Reading an antibody interface on a DUF2249 protein, one replacement at a time

We begin with the target, a DUF2249 domain-containing protein from Gammaproteobacteria, and an antibody Fv whose heavy and light chains both face it. The structures and the verdicts in this talk all come from computation, and nothing here has been measured. Residues are numbered sequentially along each chain.

Target sequence: MSRPGELCCDVQDLPAPEPMNEVLKALEQIQPGGYVRMMHRMEPGPLYGVLRDMGYEYQIQLQGEAPFELMIYHKGDELALQRLAQAYGDLER

Starting design, heavy and light chains: VH: EVQLVESGGGLVQPGGSLRLSCAASGFTFNYTSVHWVRQAPGKGLEWVASIYPDRDKKYYADSVKGRFTISADTSKNTAYLQMNSLRAEDTAVYYCARLGPNDMDNDLAYWGQGTLVTVSS VL: DIQMTQSPSSLSASVGDRVTITCRASQSIGKDVAWYQQKPGKAPKLLIYSTSHLESGVPSRFSGSRSGTDFTLTISSLQPEDFATYYCQQAGFASIPTFGQGTKVEIK

Predicted structure:
């Protein structure tokens, strides 16, 4: 928990609908320059549309601490992007 | 009432093509993944293909890779399976299946009635 | 790729019997296993998700459990409407669903 701006949200072992609820709650907590690191086991299909509609963008890390990790931040947040690049390098969109 | 309806099945000769459709009705569209699962006569369930439209991410079983193409039109709440170079072993009932609205796993809560594809001379 | 190996392939039982069906994953997959019931000529119906959570409307005589990579569906007292084929499925790994071979439960 030492990465600047990162809020970890591990939903790997939660049953529906808890993963969605936890991610949305975490997104309410981040400030400018912050991002949510959602840790899951697979593509979070229903989440992508929700994020787009709410004005978020994301980047993907496969085979991190969890098999599928989604780094979620407000569209246009340059500080969040800088922090992501510093922590993880070049991630997939 | 929530419904998934497959269509497009029928009798086709080996080497032929068919396009299957999976239309959803009776619910607000929040589903971003669609899964095709087939069942040959007297056999078990076999996953065929999946699509996650928001990333345009597609997955295929090895048995159909290169011959089948999955696609989706999210504005019409409809997915498609284009099946080319059909073989006798592709004979099956084809189901489409989808997640519940807040389910981030492949717990397939919604299934269509299935559409029969018969590949025979 | 993950394989789900289901046993037995078929069984015969009487109304009122306790029935147990086992599904083994080829590697560790956590708790993301679903169980489906399928009757002849019908689409599969989701019974249990996340190993042990009953889908809405499913009778409490159905239960699920896990021990390591072994997953179990139990019907505590078999009813006439339970004669069907049952499938396990890994639901949360590798972004694709993978099914077991199925277990046919027949009237003895």
């Amino acid at each position: 928990m030492s990465r600047p701006g990162e809020l970890c949200c591990d939903v790997q072992d939660l049953p529906a609908p808890e993963p969605m609820n936890e991610v949305l709650k975490a997104l309410e907590q981040i400030q400018p320059g912050g991002y949510v690191r959602m840790m899951h086991r697979m593509e979070p299909g229903p989440l992508y549309g929700v994020l787009r509609d709410m004005g978020y963008e994301y980047q993907i890390q496969l085979q991190g601490e969890a098999p599928f990790e989604l780094m979620i931040y407000h569209k246009g947040d340059e500080l969040a992007l800088q922090r992501l690049a510093q922590a993880y390098g070049d991630l997939e969109r | 009432e929530v419904q998934l309806v497959e269509s497009g099945g029928g009798l086709v000769q080996p080497g032929g093509s068919l396009r299957l459709s999976c239309a959803a009705s009776g619910f607000t569209f929040n589903y971003t993944s669609v899964h095709w699962v087939r069942q040959a006569p007297g056999k078990g369930l076999e996953w065929v293909a999946s699509i996650y439209p928001d990333r345009d991410k597609k997955y295929y079983a090895d048995s159909v890779k290169g011959r089948f193409t999955i696609s989706a039109d999210t504005s019409k709440n409809t997915a498609y399976l284009q099946m080319n170079s059909l073989r006798a072993e592709d004979t099956a009932v084809y189901y489409c299946a989808r997640l519940g609205p807040n389910d981030m796993d492949n717990d397939l809560a919604y299934w269509g009635q299935g559409t029969l594809v018969t590949v025979s001379s | 790729d993950i394989q789900m190996t289901q046993s037995p392939s078929s069984l015969s039982a009487s109304v009122g019997d306790r029935v147990t069906i086992t599904c083994r994953a080829s590697q560790s997959i956590g708790k993301d296993v679903a169980w489906y019931q399928q009757k002849p000529g019908k689409a599969p119906k989701l019974l249990i998700y996340s190993t042990s959570h009953l889908e809405s409307g499913v009778p409490s005589r159905f239960s699920g459990s896990r021990s390591g990579t072994d997953f179990t569906l139990t019907i505590s007292s078999l009813q006439p409407e339970d004669f069907a084929t049952y499938y396990c499925q890994q639901a949360g790994f590798a972004s694709i669903p993978t099914f077991g071979q199925g277990t046919k439960v027949e009237i003895k």

In its modelled pose, the starting design sits on a surface that mixes nonpolar patches with charge. Heavy Tyr52 lies against target Met42, Glu43 and Gly45. Beside it, heavy Asp54 pairs with target Arg52, and heavy Arg55 forms salt bridges with target Glu43 and Glu92. The third heavy loop supplies Leu99, against target Pro46, and Met104, which nestles among target Pro19, Met38, Pro44 and Leu47. The light chain touches target Pro15 through Ser50 and His53, while its Ser95 hydrogen-bonds to the backbone of target Glu43. This is our first parent sequence.

1. The first variant carries K57R in the heavy chain. It ranks worse than the parent sequence, which therefore stays. Heavy Lys57 makes only slight contact with target Glu43, and the model offers no reliable placement for the arginine. Since the positive charge is kept, charge alone cannot account for the loss, and the contacts do not explain it further.

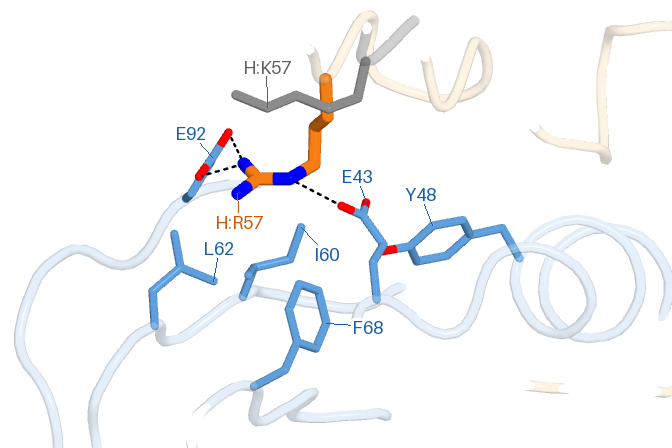
Heavy K57R, with the old side chain in gray, the new one in orange and target residues including Glu43, Tyr48 and Glu92 in blue. Only one of the repeated predictions is pictured each time, with dashes for its possible hydrogen bonds; some don't hold up in repeat predictions, and the text doesn't count them.

2. Next comes M104F, in the third heavy loop. This replacement is predicted to be highly damaging, and the parent sequence is kept. Met104 touches target Pro19, Met38, Pro44 and Leu47, and its backbone hydrogen-bonds to target His40. Phenylalanine is also nonpolar, but its pose is not confidently modelled. One plausible reason is that a rigid aromatic ring fills this pocket less well than methionine's flexible chain.

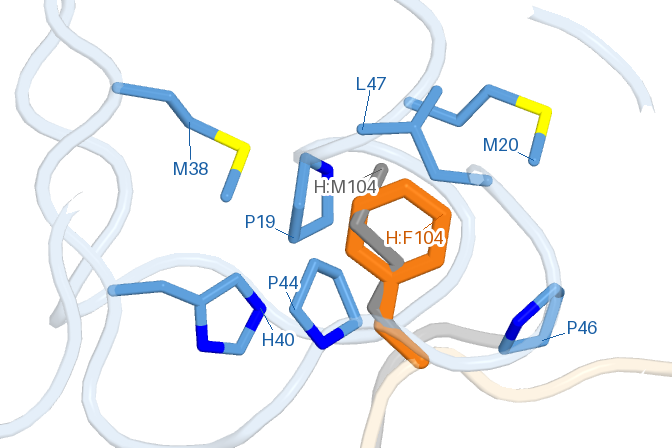
Heavy M104F, shown with target residues including Pro19, Met38, His40, Pro44 and Leu47.

3. The third variant is Y52K, in the second heavy loop. It ranks far worse, so the parent sequence is unchanged. Tyr52 rests on target Met42, Glu43 and Gly45, whereas Lys52 has no dependable predicted position. Lysine could in principle attract Glu43, but it gives up nonpolar surface, which is probably the greater cost here.

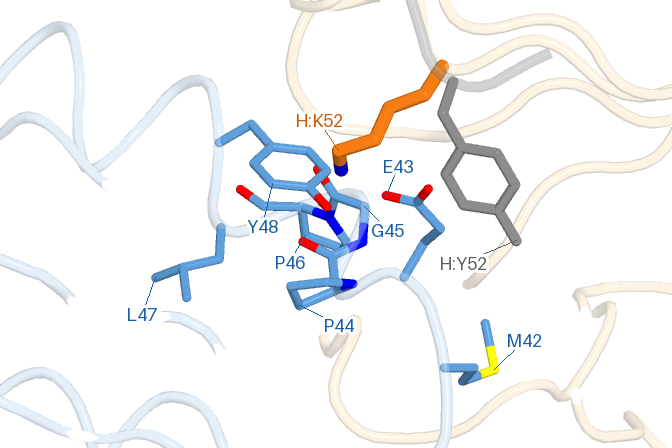
Heavy Y52K, laid onto the earlier design's pose, with target residues including Met42, Glu43 and Gly45.

4. With D105H we return to the third heavy loop. The replacement is expected to reduce affinity greatly, and the parent sequence carries on. Asp105 only grazes target Leu14, His40 and Met42, and His105 cannot be placed with confidence. Losing a negative charge may matter, but contacts this slight leave most of so large a drop unexplained.

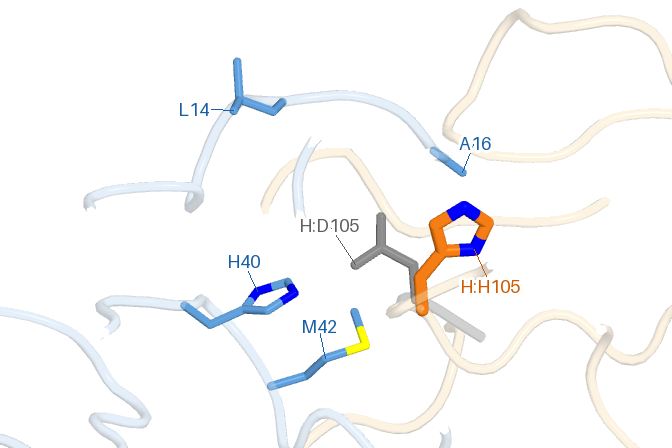
Heavy D105H, shown with target residues Leu14, Ala16, His40 and Met42.

5. The fifth variant has R55I in the second heavy loop. It is predicted to be highly damaging, and the parent sequence remains. Arg55 lies along target Glu43, Tyr48 and Ile60 and forms salt bridges with Glu43 and Glu92. Isoleucine has no charge to offer those two acids, which likely explains much of the loss. Its own pose is uncertain.

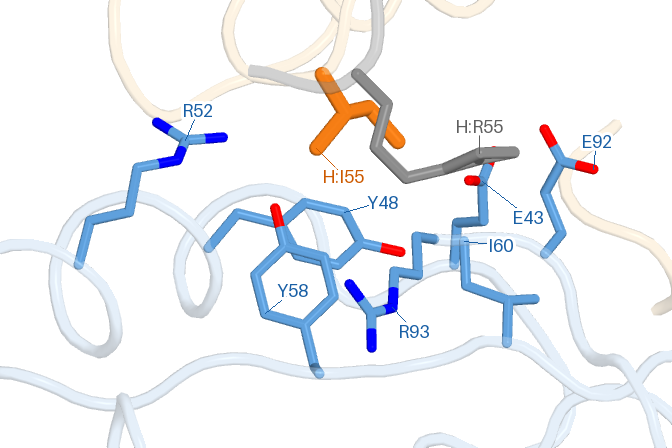
Heavy R55I, shown with target residues including Glu43, Tyr48, Ile60 and Glu92.

6. At the same position, we now look at R55L. This variant also ranks far worse than the parent sequence, which is retained. The starting contacts are those just described, and the leucine, too, lacks a trustworthy placement. Like isoleucine, it is nonpolar and uncharged, so the same inference holds: target Glu43 and Glu92 lose their positive partner.

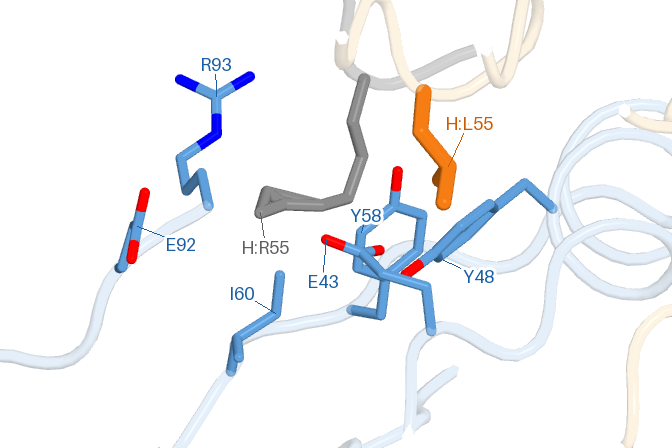
Heavy R55L, laid onto the earlier design's pose, with target residues including Glu43, Tyr48, Ile60 and Glu92.

7. Heavy position 52 comes up again, this time as Y52I. The replacement is predicted to be advantageous, and the variant becomes the new parent sequence. Tyr52 touches target Met42, Glu43 and Gly45; Ile52 keeps Glu43 and Gly45 and exchanges Met42 for Tyr48. Around it, heavy Arg55 gives up its contacts with Glu43 and Ile60, while heavy Lys57 gains a salt bridge with Glu43 and heavy Asp105 reaches target Ala16. A compact nonpolar side chain seems to suit this spot, though the neighbors' shifts may contribute as well.

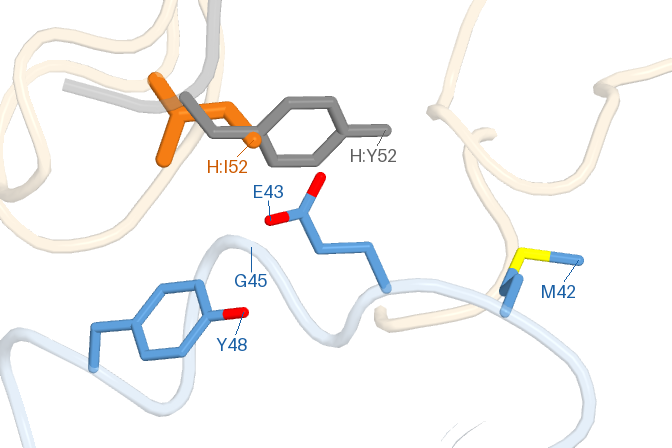
Heavy Y52I, shown with target residues Met42, Glu43, Gly45 and Tyr48.

8. In the first heavy loop, the replacement is N30R. It ranks better than the parent sequence and takes its place. Asn30 has no lasting contact with the target, while Arg30 forms a salt bridge with target Asp53, and neighboring heavy Tyr31 now touches Asp53 too. The arginine also sits near target Arg52, a like charge that should repel it. The attraction to Asp53 presumably outweighs that cost.

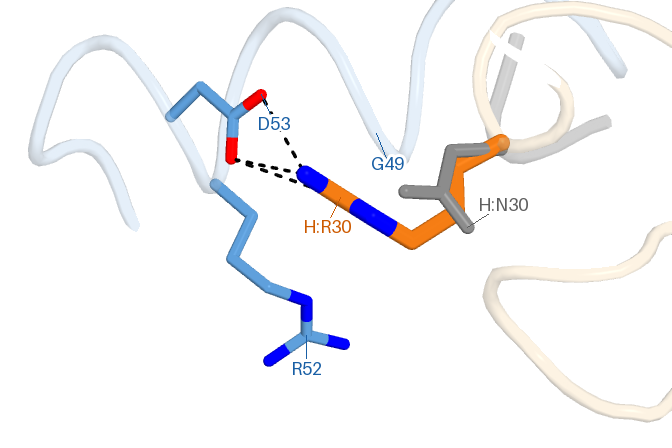
Heavy N30R, shown with target residues Gly49, Arg52 and Asp53.

9. L99E alters the third heavy loop. It is expected to reduce affinity greatly, and the parent sequence, now with Ile52 and Arg30, is kept. Leu99 lies on target Pro46, and Glu99 still does, so the contact survives but its character changes. A charged side chain is a poor match for a nonpolar proline, which may be the reason. Nearby, heavy Arg55 regains a salt bridge with target Glu43 but loses hydrogen bonds to Tyr58 and to the backbone of Arg93, and heavy Lys57 loses its bridge to Glu43.

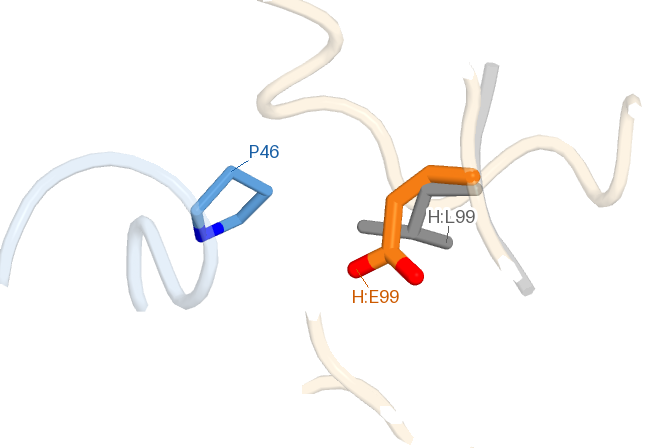
Heavy L99E, shown with target residue Pro46.

10. The tenth variant contains Y59F, in the second heavy loop. It ranks worse, leaving the parent sequence in place. Tyr59 hydrogen-bonds to target Glu43; Phe59 keeps the ring but lacks the hydroxyl, and it holds no steady contact with the target. The missing polar group is the likeliest cause. Other contacts fade as well: heavy Asp105 with target Ala16, and light Phe93 with target Leu62 and Phe68.

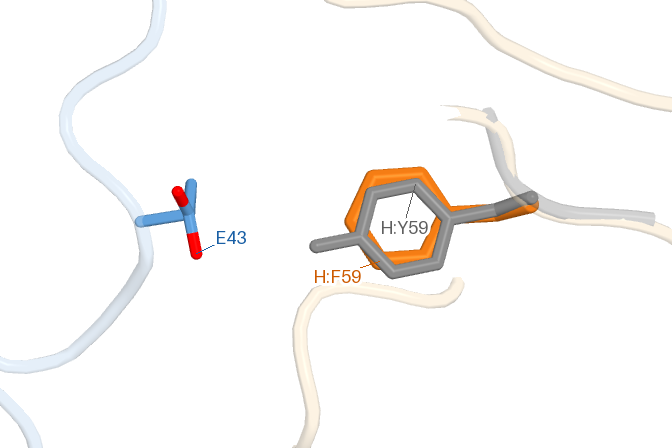
Heavy Y59F, shown with target residue Glu43.

11. L99Y brings us back to the residue facing target Pro46. The variant is predicted to be highly damaging, and the parent sequence holds. Leucine's contact with Pro46 is replaced by a tyrosine whose position the model cannot settle. Tyrosine is larger than leucine and carries a polar hydroxyl, and either feature could be at fault.

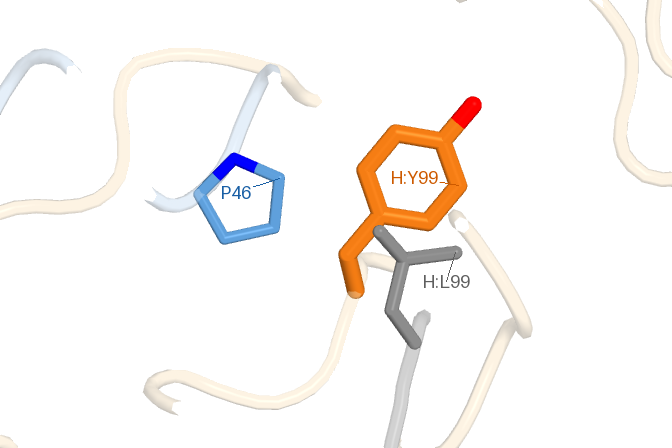
Heavy L99Y, shown with target residue Pro46.

12. Heavy position 52 now receives I52T. This replacement ranks far worse than the parent sequence, which stays as it is. Ile52 covers target Glu43, Gly45 and Tyr48, and Thr52 has no clear modelled pose. Threonine is smaller and more polar, so reduced nonpolar contact is a reasonable explanation.

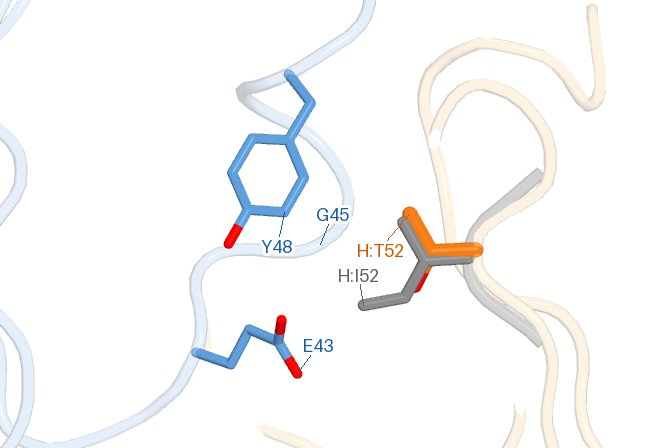
Heavy I52T, laid onto the earlier design's pose, with target residues Glu43, Gly45 and Tyr48.

13. Turning to the first light loop, we have D32N. It is expected to reduce affinity greatly, and the parent sequence is retained. Light Asp32 forms a salt bridge with target Arg41 and also touches Met42. Asparagine is close in size but neutral, so the lost charge is the natural suspect. The model does not place the new side chain reliably.

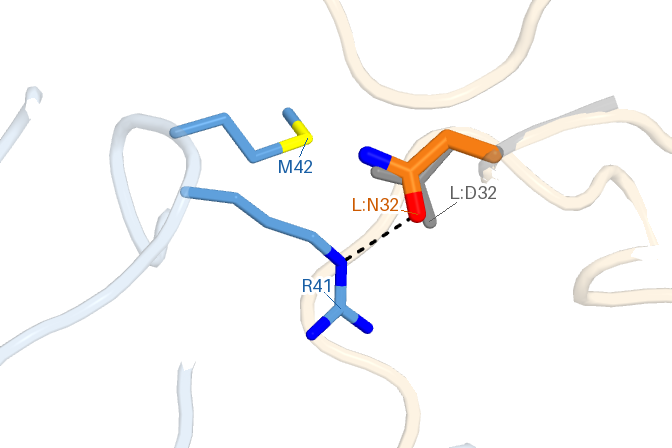
Light D32N, shown with target residues Arg41 and Met42.

14. Back in the second heavy loop, the variant is D54G. It is predicted to be highly damaging, and the parent sequence goes forward unaltered. Asp54 touches target Tyr48 and Gly49 and forms a salt bridge with Arg52. Glycine has no side chain with which to do either, which fits the result, although its modelled pose is uncertain.

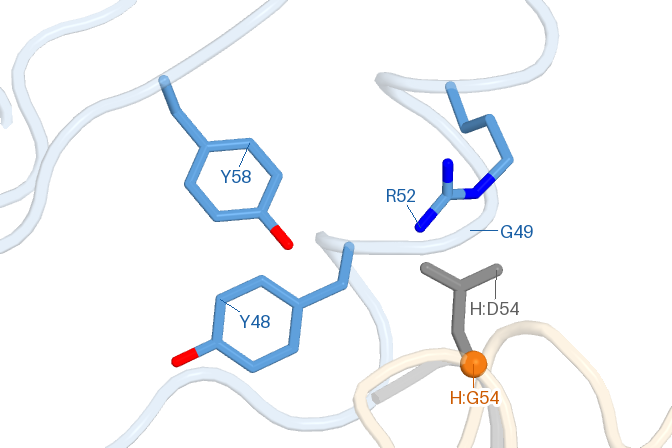
Heavy D54G, laid onto the earlier design's pose, with target residues Tyr48, Gly49, Arg52 and Tyr58.

15. The last variant is S95N, in the third light loop. It is predicted to be advantageous and becomes the parent sequence. In the previous parent, light Ser95 makes only slight contact with target Glu43; Asn95 lies against that residue and hydrogen-bonds to its backbone. The longer polar side chain probably helps. Light Gly92 also gains a backbone hydrogen bond to target Arg41, while heavy Lys57 loses its salt bridge with Glu43 and heavy Asp105 its contacts with Ala16.

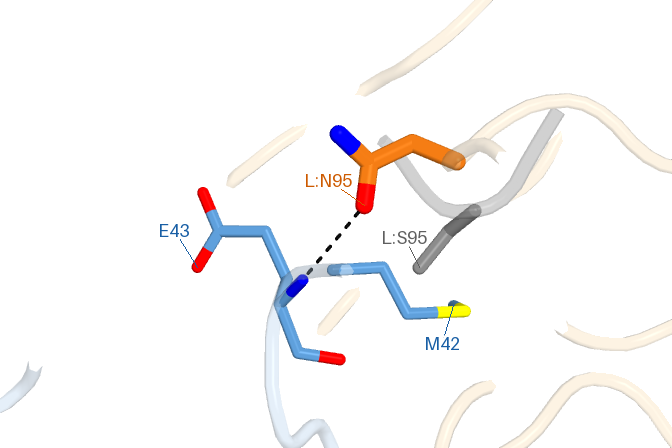
Light S95N, shown with target residues Met42 and Glu43.

The best design overall is this last parent, which combines heavy Y52I, heavy N30R and light S95N. It ranks far better than the starting design, though its modelled interface carries only moderate confidence.

Final design, heavy and light chains: VH: EVQLVESGGGLVQPGGSLRLSCAASGFTFRYTSVHWVRQAPGKGLEWVASIIPDRDKKYYADSVKGRFTISADTSKNTAYLQMNSLRAEDTAVYYCARLGPNDMDNDLAYWGQGTLVTVSS VL: DIQMTQSPSSLSASVGDRVTITCRASQSIGKDVAWYQQKPGKAPKLLIYSTSHLESGVPSRFSGSRSGTDFTLTISSLQPEDFATYYCQQAGFANIPTFGQGTKVEIK

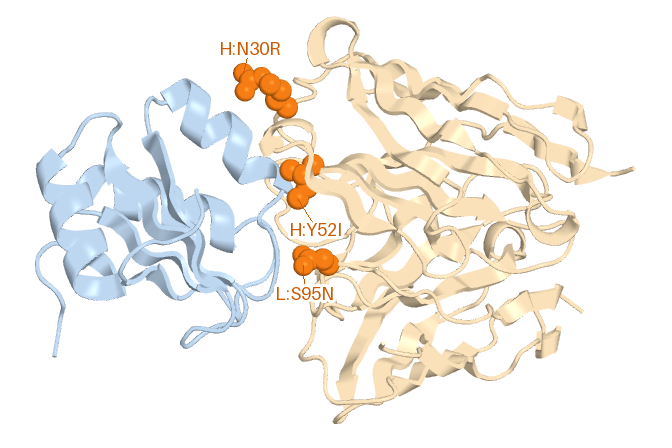
The whole final complex, with the target in pale blue, the binder in pale orange and the side chains that differ from the start as orange spheres.

What does this target want from a binder? The predictions favor matching its charges. Heavy Asp54 answers target Arg52, light Asp32 answers Arg41, heavy Arg55 answers Glu92, and heavy Arg30 answers Asp53. Neutral replacements at heavy 54, heavy 55 and light 32 all rank far worse, so those charges are best left alone.

Between the charges, the predictions favor nonpolar side chains of the right shape. Heavy 52 does best with isoleucine; tyrosine is workable, but lysine and threonine are strongly disfavored. Heavy 99 favors leucine against Pro46, over both glutamate and tyrosine. Heavy 104 favors methionine, and phenylalanine shows that being nonpolar is not enough.

Around target Glu43, polar groups appear useful: the hydroxyl of heavy Tyr59 and the side chain of light Asn95. Heavy Lys57 and Asp105 are also best kept, though the reasons are less clear, and each rests on a single replacement. Heavy Asn102 and Asp103, and light Ser50 and His53, touch the target but were never varied, so their importance remains open.